# Varying a nanobody against UPF0342 protein BK133_09445

The target is UPF0342 protein BK133_09445: MNIHDKAYELAKALKESEEANLLKLAKEAAQADAEAKSMLDDFRERQAFLQQKMMAGEEPSAEDMEKMNKLYETISANPLIGKLLDAERRFAVVFEDVNRIISDVLKSIVD

The starting nanobody, numbered sequentially along its chain, is: EVQLVESGGGLVQPGGSLRLSCAASGFTFSEFYMSWVRQAPGKGLEWIGRISTGGRPAYNPSLKSLVTISRDNSKNTLYLQMNSLRAEDTATYYCAKGEEFLGDGGFTWGLAYWGQGTTVTVSS

A model of the two together, with the target as the first chain:
């Protein structure tokens, strides 16, 4: 058994999975739509700003957190962004399952 | 409407234990990974951990021995059990509905929707 061949087979299986294909299509669709892209970019920018404010030792205001929460509700209701968020969530489950299987091997070696 | 309500914070002595709860509504709780994050006064955010839809947690390695994250999908509730608390554990603790996404450097995660937080003070 060649471990590198099996690793490439796993990578191919992940790349060709339904979850990866749906994620690719959803990402392309959201980036191709000017409104969806703008809304997602605004959300990511505000998300980053809020995290930077907290890292600087400032607590977020109730207003800041409410604005962030409202923006999330708005972007998740957009059909293209909603599909993207769902596709990312589903693929993340697959990816984490694969990582768990590999990590369990390491645990069995060091026990 | 998504709602996340933390509770269980308060004053606790060093060495004590505390269990925080987060009541979730407005979404299908069982389908989402959930996270705990904290922010000590004058410090940045510190990721505590997250828990999968099936109840498998992943922790910040520096906190792994001190915390246990669990969930009860039948009650739409996320839990954080903290033991052997120290003064440095004084912080506002937030639960969050997280979204994992493909970023520039690979899969990452971000806080997408926040609770209001609950304050834990560890003091003699």
């Amino acid at each position: 058994m060649n471990i590198h061949d099996k690793a490439y087979e796993l990578a191919k299986a992940l790349k060709e999975s339904e979850e990866a294909n749906l994620l690719k299509l959803a990402k392309e669709a959201a980036q191709a739509d000017a409104e969806a892209k703008s809304m997602l970019d605004d959300f990511r920018e505000r998300q980053a700003f809020l995290q930077q404010k907290m890292m600087a030792g400032e607590e977020p205001s109730a207003e800041d957190m409410e604005k962030m929460n409202k923006l999330y509700e708005t972007i998740s209701a957009n059909p293209l962004i909603g599909k993207l968020l769902d596709a990312e969530r589903r693929f993340a489950v697959v990816f984490e399952d694969v990582n768990r299987i590999i990590s369990d091997v390491l645990k069995s070696i060091v026990d | 409407e998504v709602q996340l309500v933390e509770s269980g914070g308060g004053l606790v002595q060093p060495g004590g234990s505390l269990r925080l709860s987060c009541a979730a509504s407005g979404f299908t709780f069982s389908e989402f990974y959930m996270s705990w994050v904290r922010q000590a006064p004058g410090k940045g955010l510190e990721w505590i951990g997250r828990i999968s839809t099936g109840g498998r947690p992943a922790y910040n390695p520096s906190l792994k021995s001190l915390v246990t994250i669990s969930r009860d999908n039948s009650k739409n509730t996320l839990y954080l059990q903290m033991n052997s608390l120290r003064a440095e554990d004084t912080a506002t603790y937030y639960c969050a509905k997280g979204e994992e996404f493909l970023g520039d450097g690979g899969f990452t995660w971000g806080l997408a929707y926040w609770g209001q937080g609950t304050t834990v003070t560890v003091s003699s």

Every structure and binding outcome here comes from computation, not experiment.

## Step 1: Glu31 to Asp, Leu111 to Gly

The binder's Glu31, in CDR1, makes a backbone hydrogen bond to target Arg89, and Leu111, in CDR3, makes one to target Gln47. Predicted affinity after both mutations stands below that of the starting design, which remains the baseline.

The variant cannot be placed reliably on the target, so its contacts are unknown. Glycine may loosen CDR3, but the two effects cannot be separated.

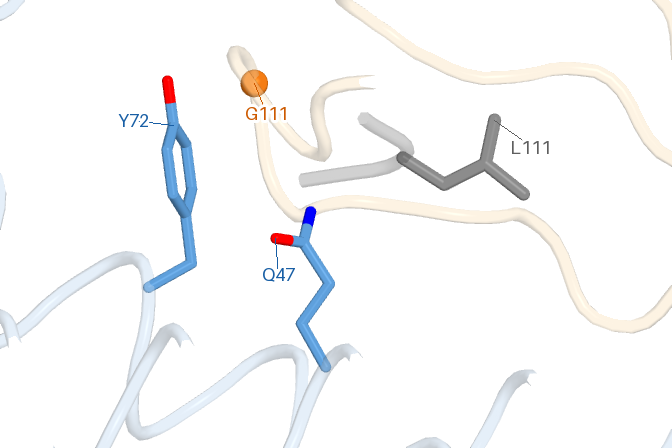
Leu111 to Gly, with the variant laid onto the earlier pose, the old side chain gray, the new residue orange and target Gln47 and Tyr72 blue. Each close-up shows one of several predicted models, with close polar atoms joined by dashes; the description keeps to bonds found in a majority of the models.

## Step 2: Arg56 to Glu, Lys97 to Ala

Arg56 in CDR2 rests against target Arg100 despite their like charges, while Lys97 in CDR3 lies along target Tyr72 and hydrogen bonds to it. Seemingly, this variant's modelled affinity is lower than the baseline's.

No dependable binding geometry emerges. Reversing the charge beside Arg100 looks attractive, but any benefit may be outweighed by losing the lysine.

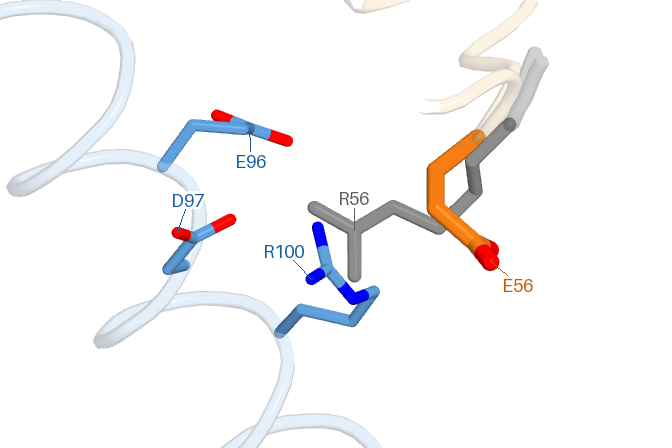
Arg56 to Glu, with target Glu96, Asp97 and Arg100.

## Step 3: Tyr33 to Ile, Glu99 to Trp

Tyr33 in CDR1 touches target Val93 and Glu96, hydrogen bonding to the latter. Glu99 in CDR3 touches and hydrogen bonds to target Tyr72. With both mutations in place, the target is predicted to be engaged worse than by the baseline.

The variant's placement is uncertain. Isoleucine lacks the hydroxyl and tryptophan replaces a carboxylate with bulk, so either could be responsible.

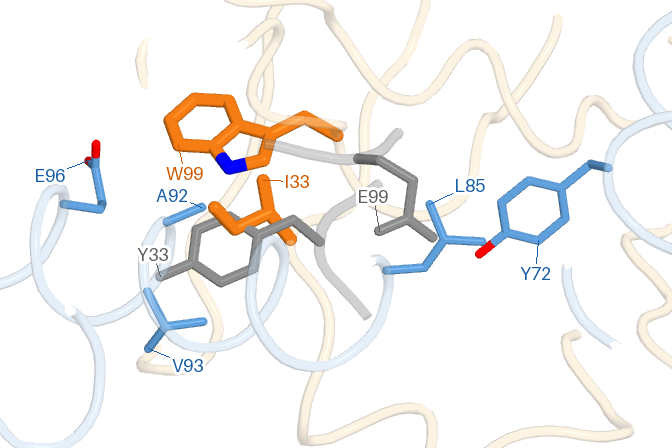
Glu99 to Trp and Tyr33 to Ile, with target Tyr72, Leu85, Val93 and Glu96.

## Step 4: Glu100 to Pro

Glu100 in CDR3 sits against target Ala92. Predicted affinity after the mutation stands far above that of the baseline, and Pro100 is carried forward.

Proline keeps Ala92 and adds target Arg89, while binder Trp109 now settles against target Ala92 and Glu96. The ring probably steadies the loop, and it removes a negative charge from beside a helix bearing target Glu88 and Glu96.

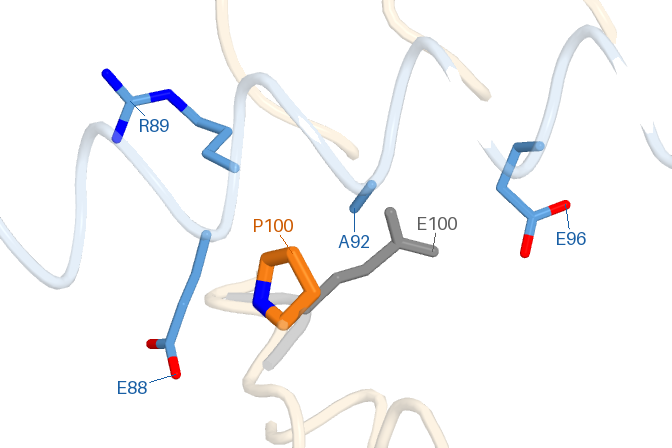
Glu100 to Pro, with target Glu88, Arg89, Ala92 and Glu96.

## Step 5: Tyr33 to Asn, Tyr113 to Asn

Binder Tyr33 leans on target Glu96, and Tyr113 in CDR3 spans target Asn69, Tyr72 and Glu73. This variant's computed affinity appears far lower than the new baseline's.

No trustworthy complex is available to explain why. Asparagine is probably too small to cover what the rings cover, though neither mutation can be singled out.

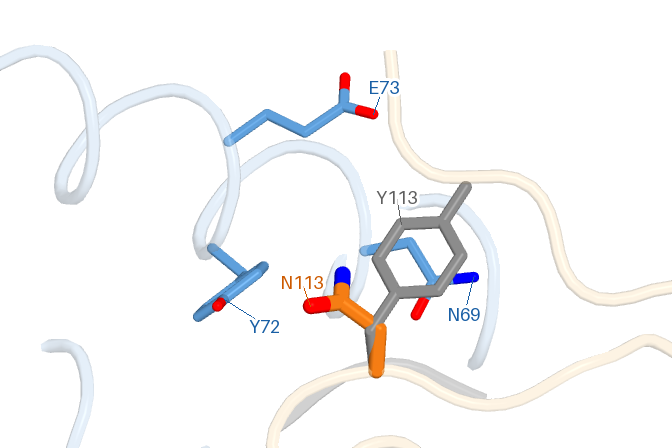
Tyr113 to Asn, with the variant laid onto the earlier pose beside target Asn69, Tyr72 and Glu73.

## Step 6: Pro100 to Asp

Binder Pro100 touches target Arg89 and Ala92. With aspartate in place, the target is expected to be engaged far worse than by the baseline.

Asp100 retains only Ala92. Binder Trp109 loses its packing against target Ala92 and Glu96, and binder Arg56 leaves target Arg100, although framework Trp114 gains target Leu50. Both acids trail proline here, suggesting that the position suits rigidity, neutrality or both.

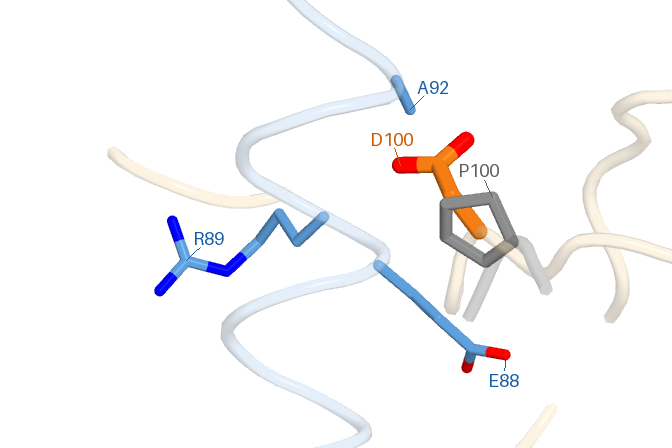
Pro100 to Asp, with target Glu88, Arg89 and Ala92.

## Step 7: Leu102 to Tyr, Tyr113 to Pro

In CDR3, Leu102 makes a backbone hydrogen bond to target Glu88, and Tyr113 covers target Asn69, Tyr72 and Glu73. Modelled affinity after these mutations stands far below that of the baseline.

Tyr102 finds no lasting partner, and Pro113 reaches only Tyr72. Binder Lys97 and Trp109 also lose their packing against target Tyr72 and Glu96, respectively. Such scattered losses suggest a disturbed loop.

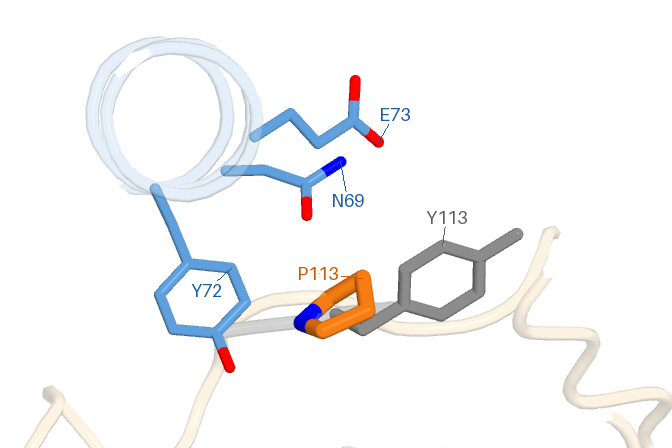
Tyr113 to Pro, with the old binder laid onto the new pose beside target Asn69, Tyr72 and Glu73.

## Step 8: Thr53 to Phe, Phe107 to His

Thr53 in CDR2 grazes target Val93, while Phe107 in CDR3 lies across target Phe91, Ala92 and Phe95. Seemingly, the variant's predicted affinity is lower than the baseline's.

Phe53 presses against Val93, and binder Pro100 and Leu102 gain packing with target Glu88. However, His107 keeps only Phe95, and binder Trp109 loses its packing with target Glu96. Polar histidine plausibly fits this hydrophobic patch poorly, though it is not tested alone.

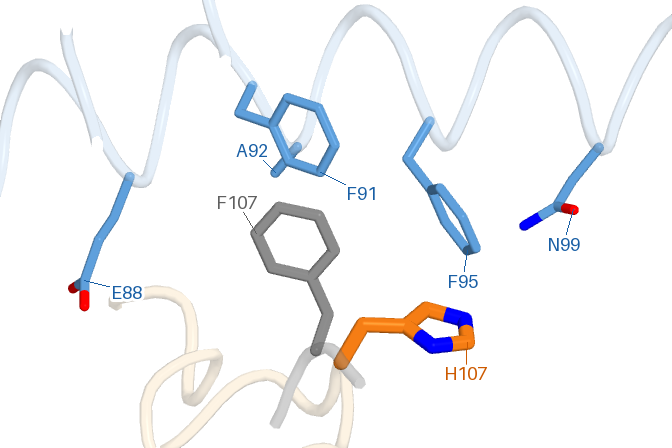
Phe107 to His, with target Glu88, Phe91, Ala92 and Phe95.

## Step 9: Tyr33 to Thr

Binder Tyr33 rests against target Glu96. With threonine in place, the target is predicted to be engaged worse than by the baseline.

Thr33 makes no consistent contact, probably because it is too short. This single mutation suggests that losing the tyrosine also contributes in steps 3 and 5.

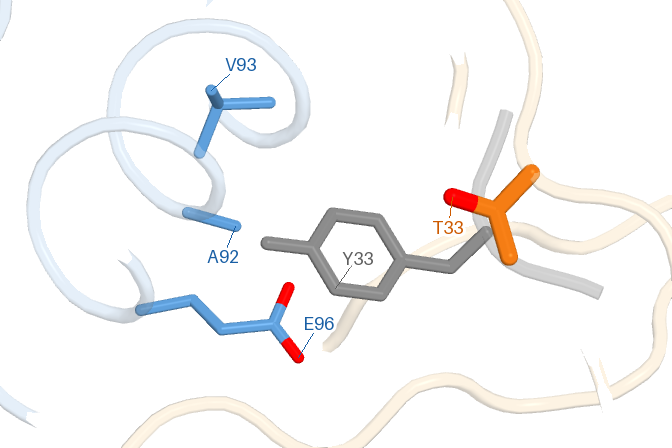
Tyr33 to Thr, with target Ala92, Val93 and Glu96.

## Step 10: Glu31 to Asp, Glu99 to Ile

Binder Glu31 holds target Arg89 through a backbone hydrogen bond and a salt bridge. Binder Glu99 touches target Tyr72 and Leu85, hydrogen bonding to the tyrosine. Computed affinity after both mutations stands far below that of the baseline.

Asp31 stays against Arg89 but loses the salt bridge. Ile99 meets target Phe43 and Tyr72 without a hydrogen bond, and binder Phe101 leaves target Arg44. Nonpolar contact apparently cannot replace the lost polar interactions.

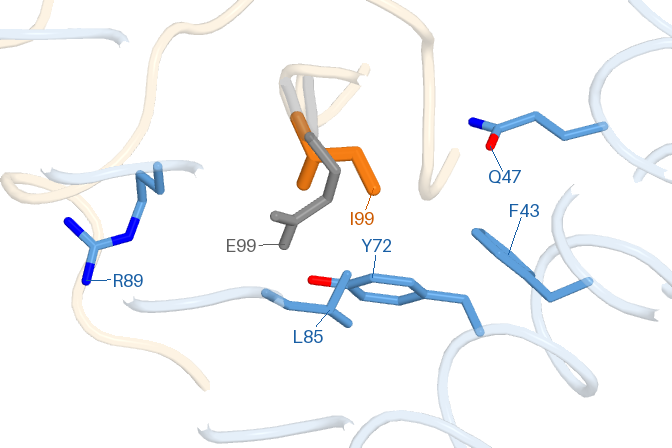
Glu99 to Ile, with target Phe43, Tyr72, Leu85 and Arg89.

## Step 11: Trp109 to Tyr, Leu111 to Ile

In CDR3, Trp109 touches target Ala92 and Glu96 and hydrogen bonds to the glutamate, while Leu111 has its backbone bond to target Gln47. This variant's modelled affinity appears higher than the baseline's, and both mutations are kept.

Tyr109 preserves the bond to Glu96, while Ile111 only brushes target Gln47, Met54 and Met68. Framework Leu45 gains target Met65, and binder Tyr33 loses its packing with Glu96. These contacts do not readily explain the gain or assign it to either mutation.

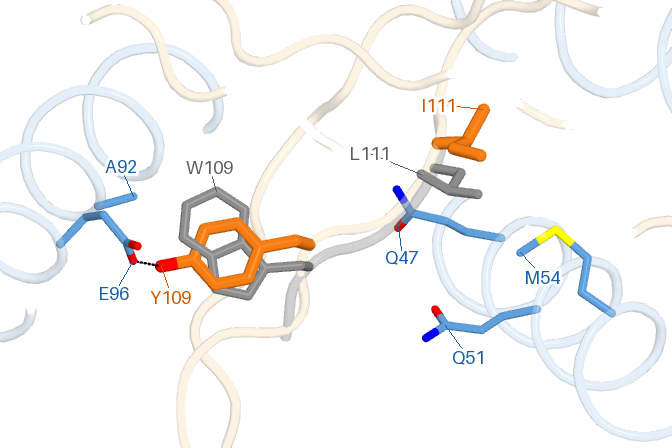
Trp109 to Tyr and Leu111 to Ile, with target Gln47, Met54, Ala92 and Glu96.

## Step 12: Thr53 to Ile, Tyr109 to Leu

Binder Thr53 skims target Val93, and binder Tyr109 hydrogen bonds to target Glu96. With both mutations in place, the target is expected to be engaged worse than by the new baseline.

Ile53 remains marginal, and Leu109 has no stable partner. Binder Tyr33 picks up a bond to Glu96, but contacts with target Phe43, Met54 and Glu59 are lost elsewhere. Position 109 may need a hydrogen bond donor, which tryptophan and tyrosine both supply.

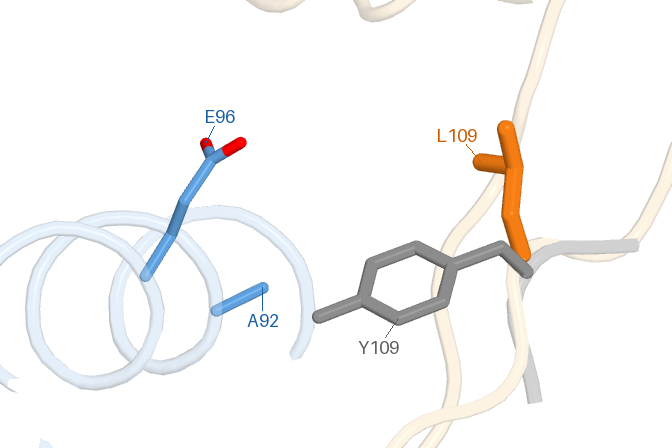
Tyr109 to Leu, with target Ala92 and Glu96.

## Step 13: Ile111 to Met, Tyr113 to Glu

Binder Ile111 lightly contacts target Gln47, Met54 and Met68, while binder Tyr113 covers target Asn69, Tyr72 and Glu73. Predicted affinity after these mutations stands far below that of the baseline.

The binding geometry is unresolved. Glutamate removes the ring and could repel Glu73, although methionine may also contribute.

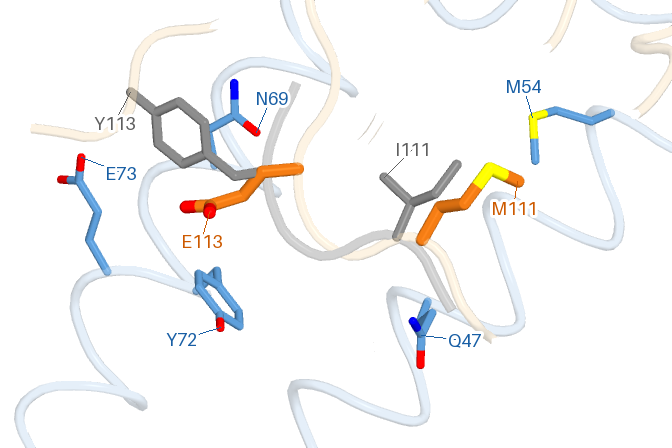
Tyr113 to Glu and Ile111 to Met, with target Gln47, Met54, Asn69, Tyr72 and Glu73.

## Step 14: Glu31 to Asp, Phe32 to Tyr

Both CDR1 residues meet target Arg89, Glu31 through a salt bridge and backbone hydrogen bond, Phe32 through packing. Seemingly, the variant's computed affinity is about the same as the baseline's, and neither mutation is kept.

Asp31 loses the backbone bond but retains the salt bridge, and both new residues lie against Arg89. This tolerance hints that Asp31 is not the main cost in steps 1 and 10.

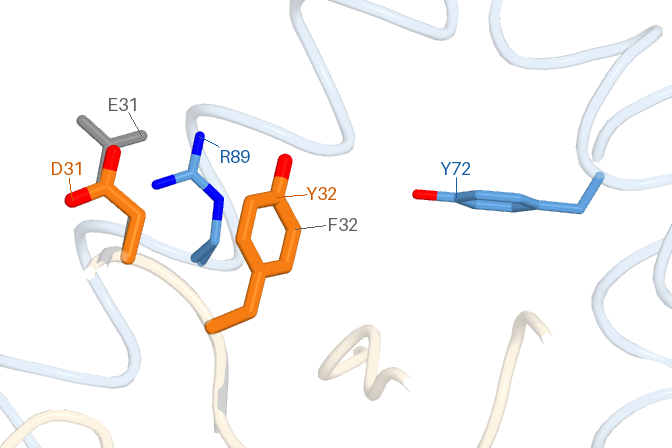
Phe32 to Tyr and Glu31 to Asp, with target Tyr72 and Arg89.

## Step 15: Phe101 to Asp, Tyr113 to Thr

In CDR3, Phe101 leans on target Arg44, and Tyr113 on target Asn69, Tyr72 and Glu73. With both mutations in place, the target is predicted to be engaged far worse than by the baseline.

Asp101 forms a salt bridge with Arg44, but it and binder Glu99 now sit near the like-charged target Glu88. Thr113 hardly reaches Asn69 and Tyr72, and binder Phe107 loses target Phe91. Repulsion and lost aromatic packing probably outweigh the new interactions.

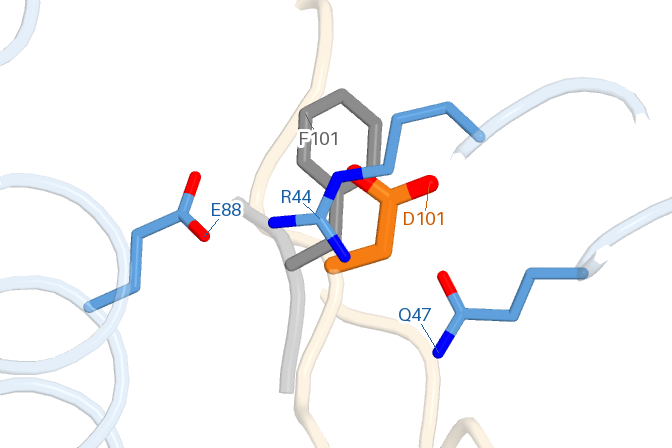
Phe101 to Asp, with target Arg44, Gln47 and Glu88.

## Step 16: Ala112 to Met

Ala112 in CDR3 nestles against target Phe43 and Tyr72. Modelled affinity after the mutation stands far below that of the baseline.

Methionine touches the same two rings, but binder Val37, Leu45 and Glu99 lose target Met54, Met65 and Leu85, respectively. Although binder Tyr33 regains target Glu96, the longer side chain seems to wedge the surrounding surfaces apart.

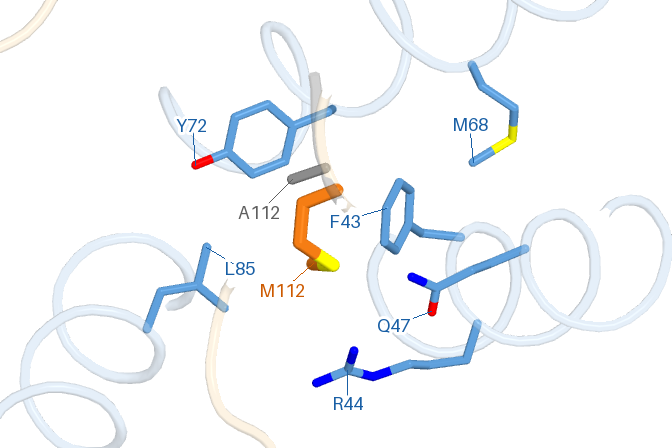
Ala112 to Met, with target Phe43, Met68, Tyr72 and Leu85.

## Step 17: Gly110 to Ile

Gly110 in CDR3 just grazes target Gln47 and Gln51. This variant's predicted affinity appears about level with the baseline's, so the baseline is unchanged.

Ile110 fits against target Phe43 and Gln47. The framework gains hydrogen bonds to target Glu58, Glu59 and Glu73, but gives up another to Glu59 and some packing with target Met54 and Pro60. Gains and losses may cancel.

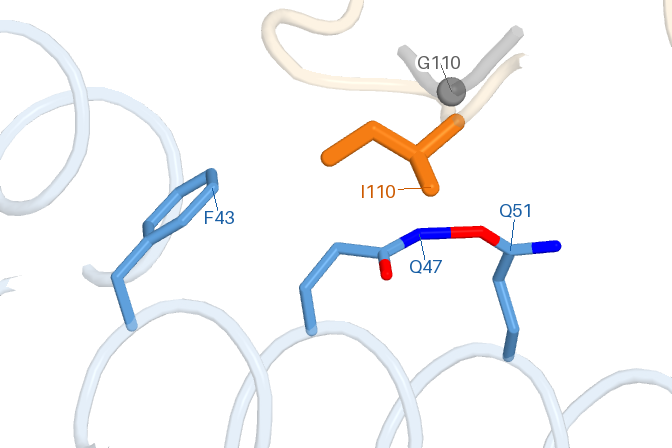
Gly110 to Ile, with target Phe43, Gln47 and Gln51.

## Step 18: Gly98 to Leu, Gly110 to Ile

In CDR3, Gly98 has no persistent target contact, and Gly110 skims target Gln47 and Gln51. With both mutations in place, the target is predicted to be engaged better than by the baseline, and both are kept.

Ile110 again meets target Phe43 and Gln47, and the framework losses of step 17 recur. Binder Val2 now both bonds to and rests against target Glu73, and binder Gln39 bonds to the backbone of target Met54. Comparison with step 17 credits Leu98, at least alongside Ile110. Since it makes no steady contact itself, it may act by shaping the loop.

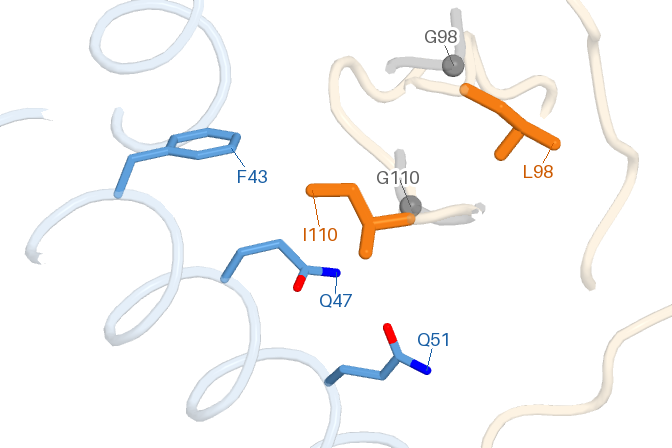
Gly110 to Ile and Gly98 to Leu, with target Phe43, Gln47 and Gln51.

## The final design

The best design comes from step 18 and carries Leu98, Pro100, Tyr109, Ile110 and Ile111. Its interface is confidently modelled, and its predicted affinity is far above that of the start.

Its sequence is: EVQLVESGGGLVQPGGSLRLSCAASGFTFSEFYMSWVRQAPGKGLEWIGRISTGGRPAYNPSLKSLVTISRDNSKNTLYLQMNSLRAEDTATYYCAKLEPFLGDGGFTYIIAYWGQGTTVTVSS

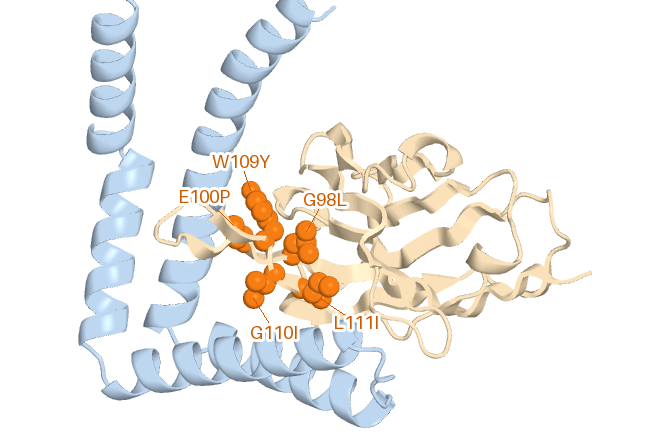
The final complex, with the target pale blue, the binder pale orange and side chains that differ from the start as orange spheres.

## What this target wants from a binder

The predictions favor a CDR3 that lays aromatic side chains across the target's helices: Phe101 on target Leu40, Arg44 and Leu85, Phe107 on target Phe91, Ala92 and Phe95, and Tyr113 on target Asn69, Tyr72 and Glu73. Every variant lacking Tyr113 fares far worse, though each carries a second mutation.

They also favor hydrogen bonding side chains, with binder Lys97 and Glu99 serving target Tyr72, and binder Tyr109 serving target Glu96. Loop shape appears to matter too, with proline at 100, a small residue at 112, and leucine at 98 paired with isoleucine at 110. Outside CDR3, the favored designs keep aromatics at 32 and 33, while framework Gln39, Leu45, Tyr94 and Trp114 cover the patch around target Met54 and Met65.

On the binder, the predictions argue against acids at 100, bulk at 112 and smaller residues at 33. Less certainly, because the mutations come in pairs, they also disfavor acids at 101 and 113, a polar ring at 107, and purely nonpolar side chains at 99 and 109.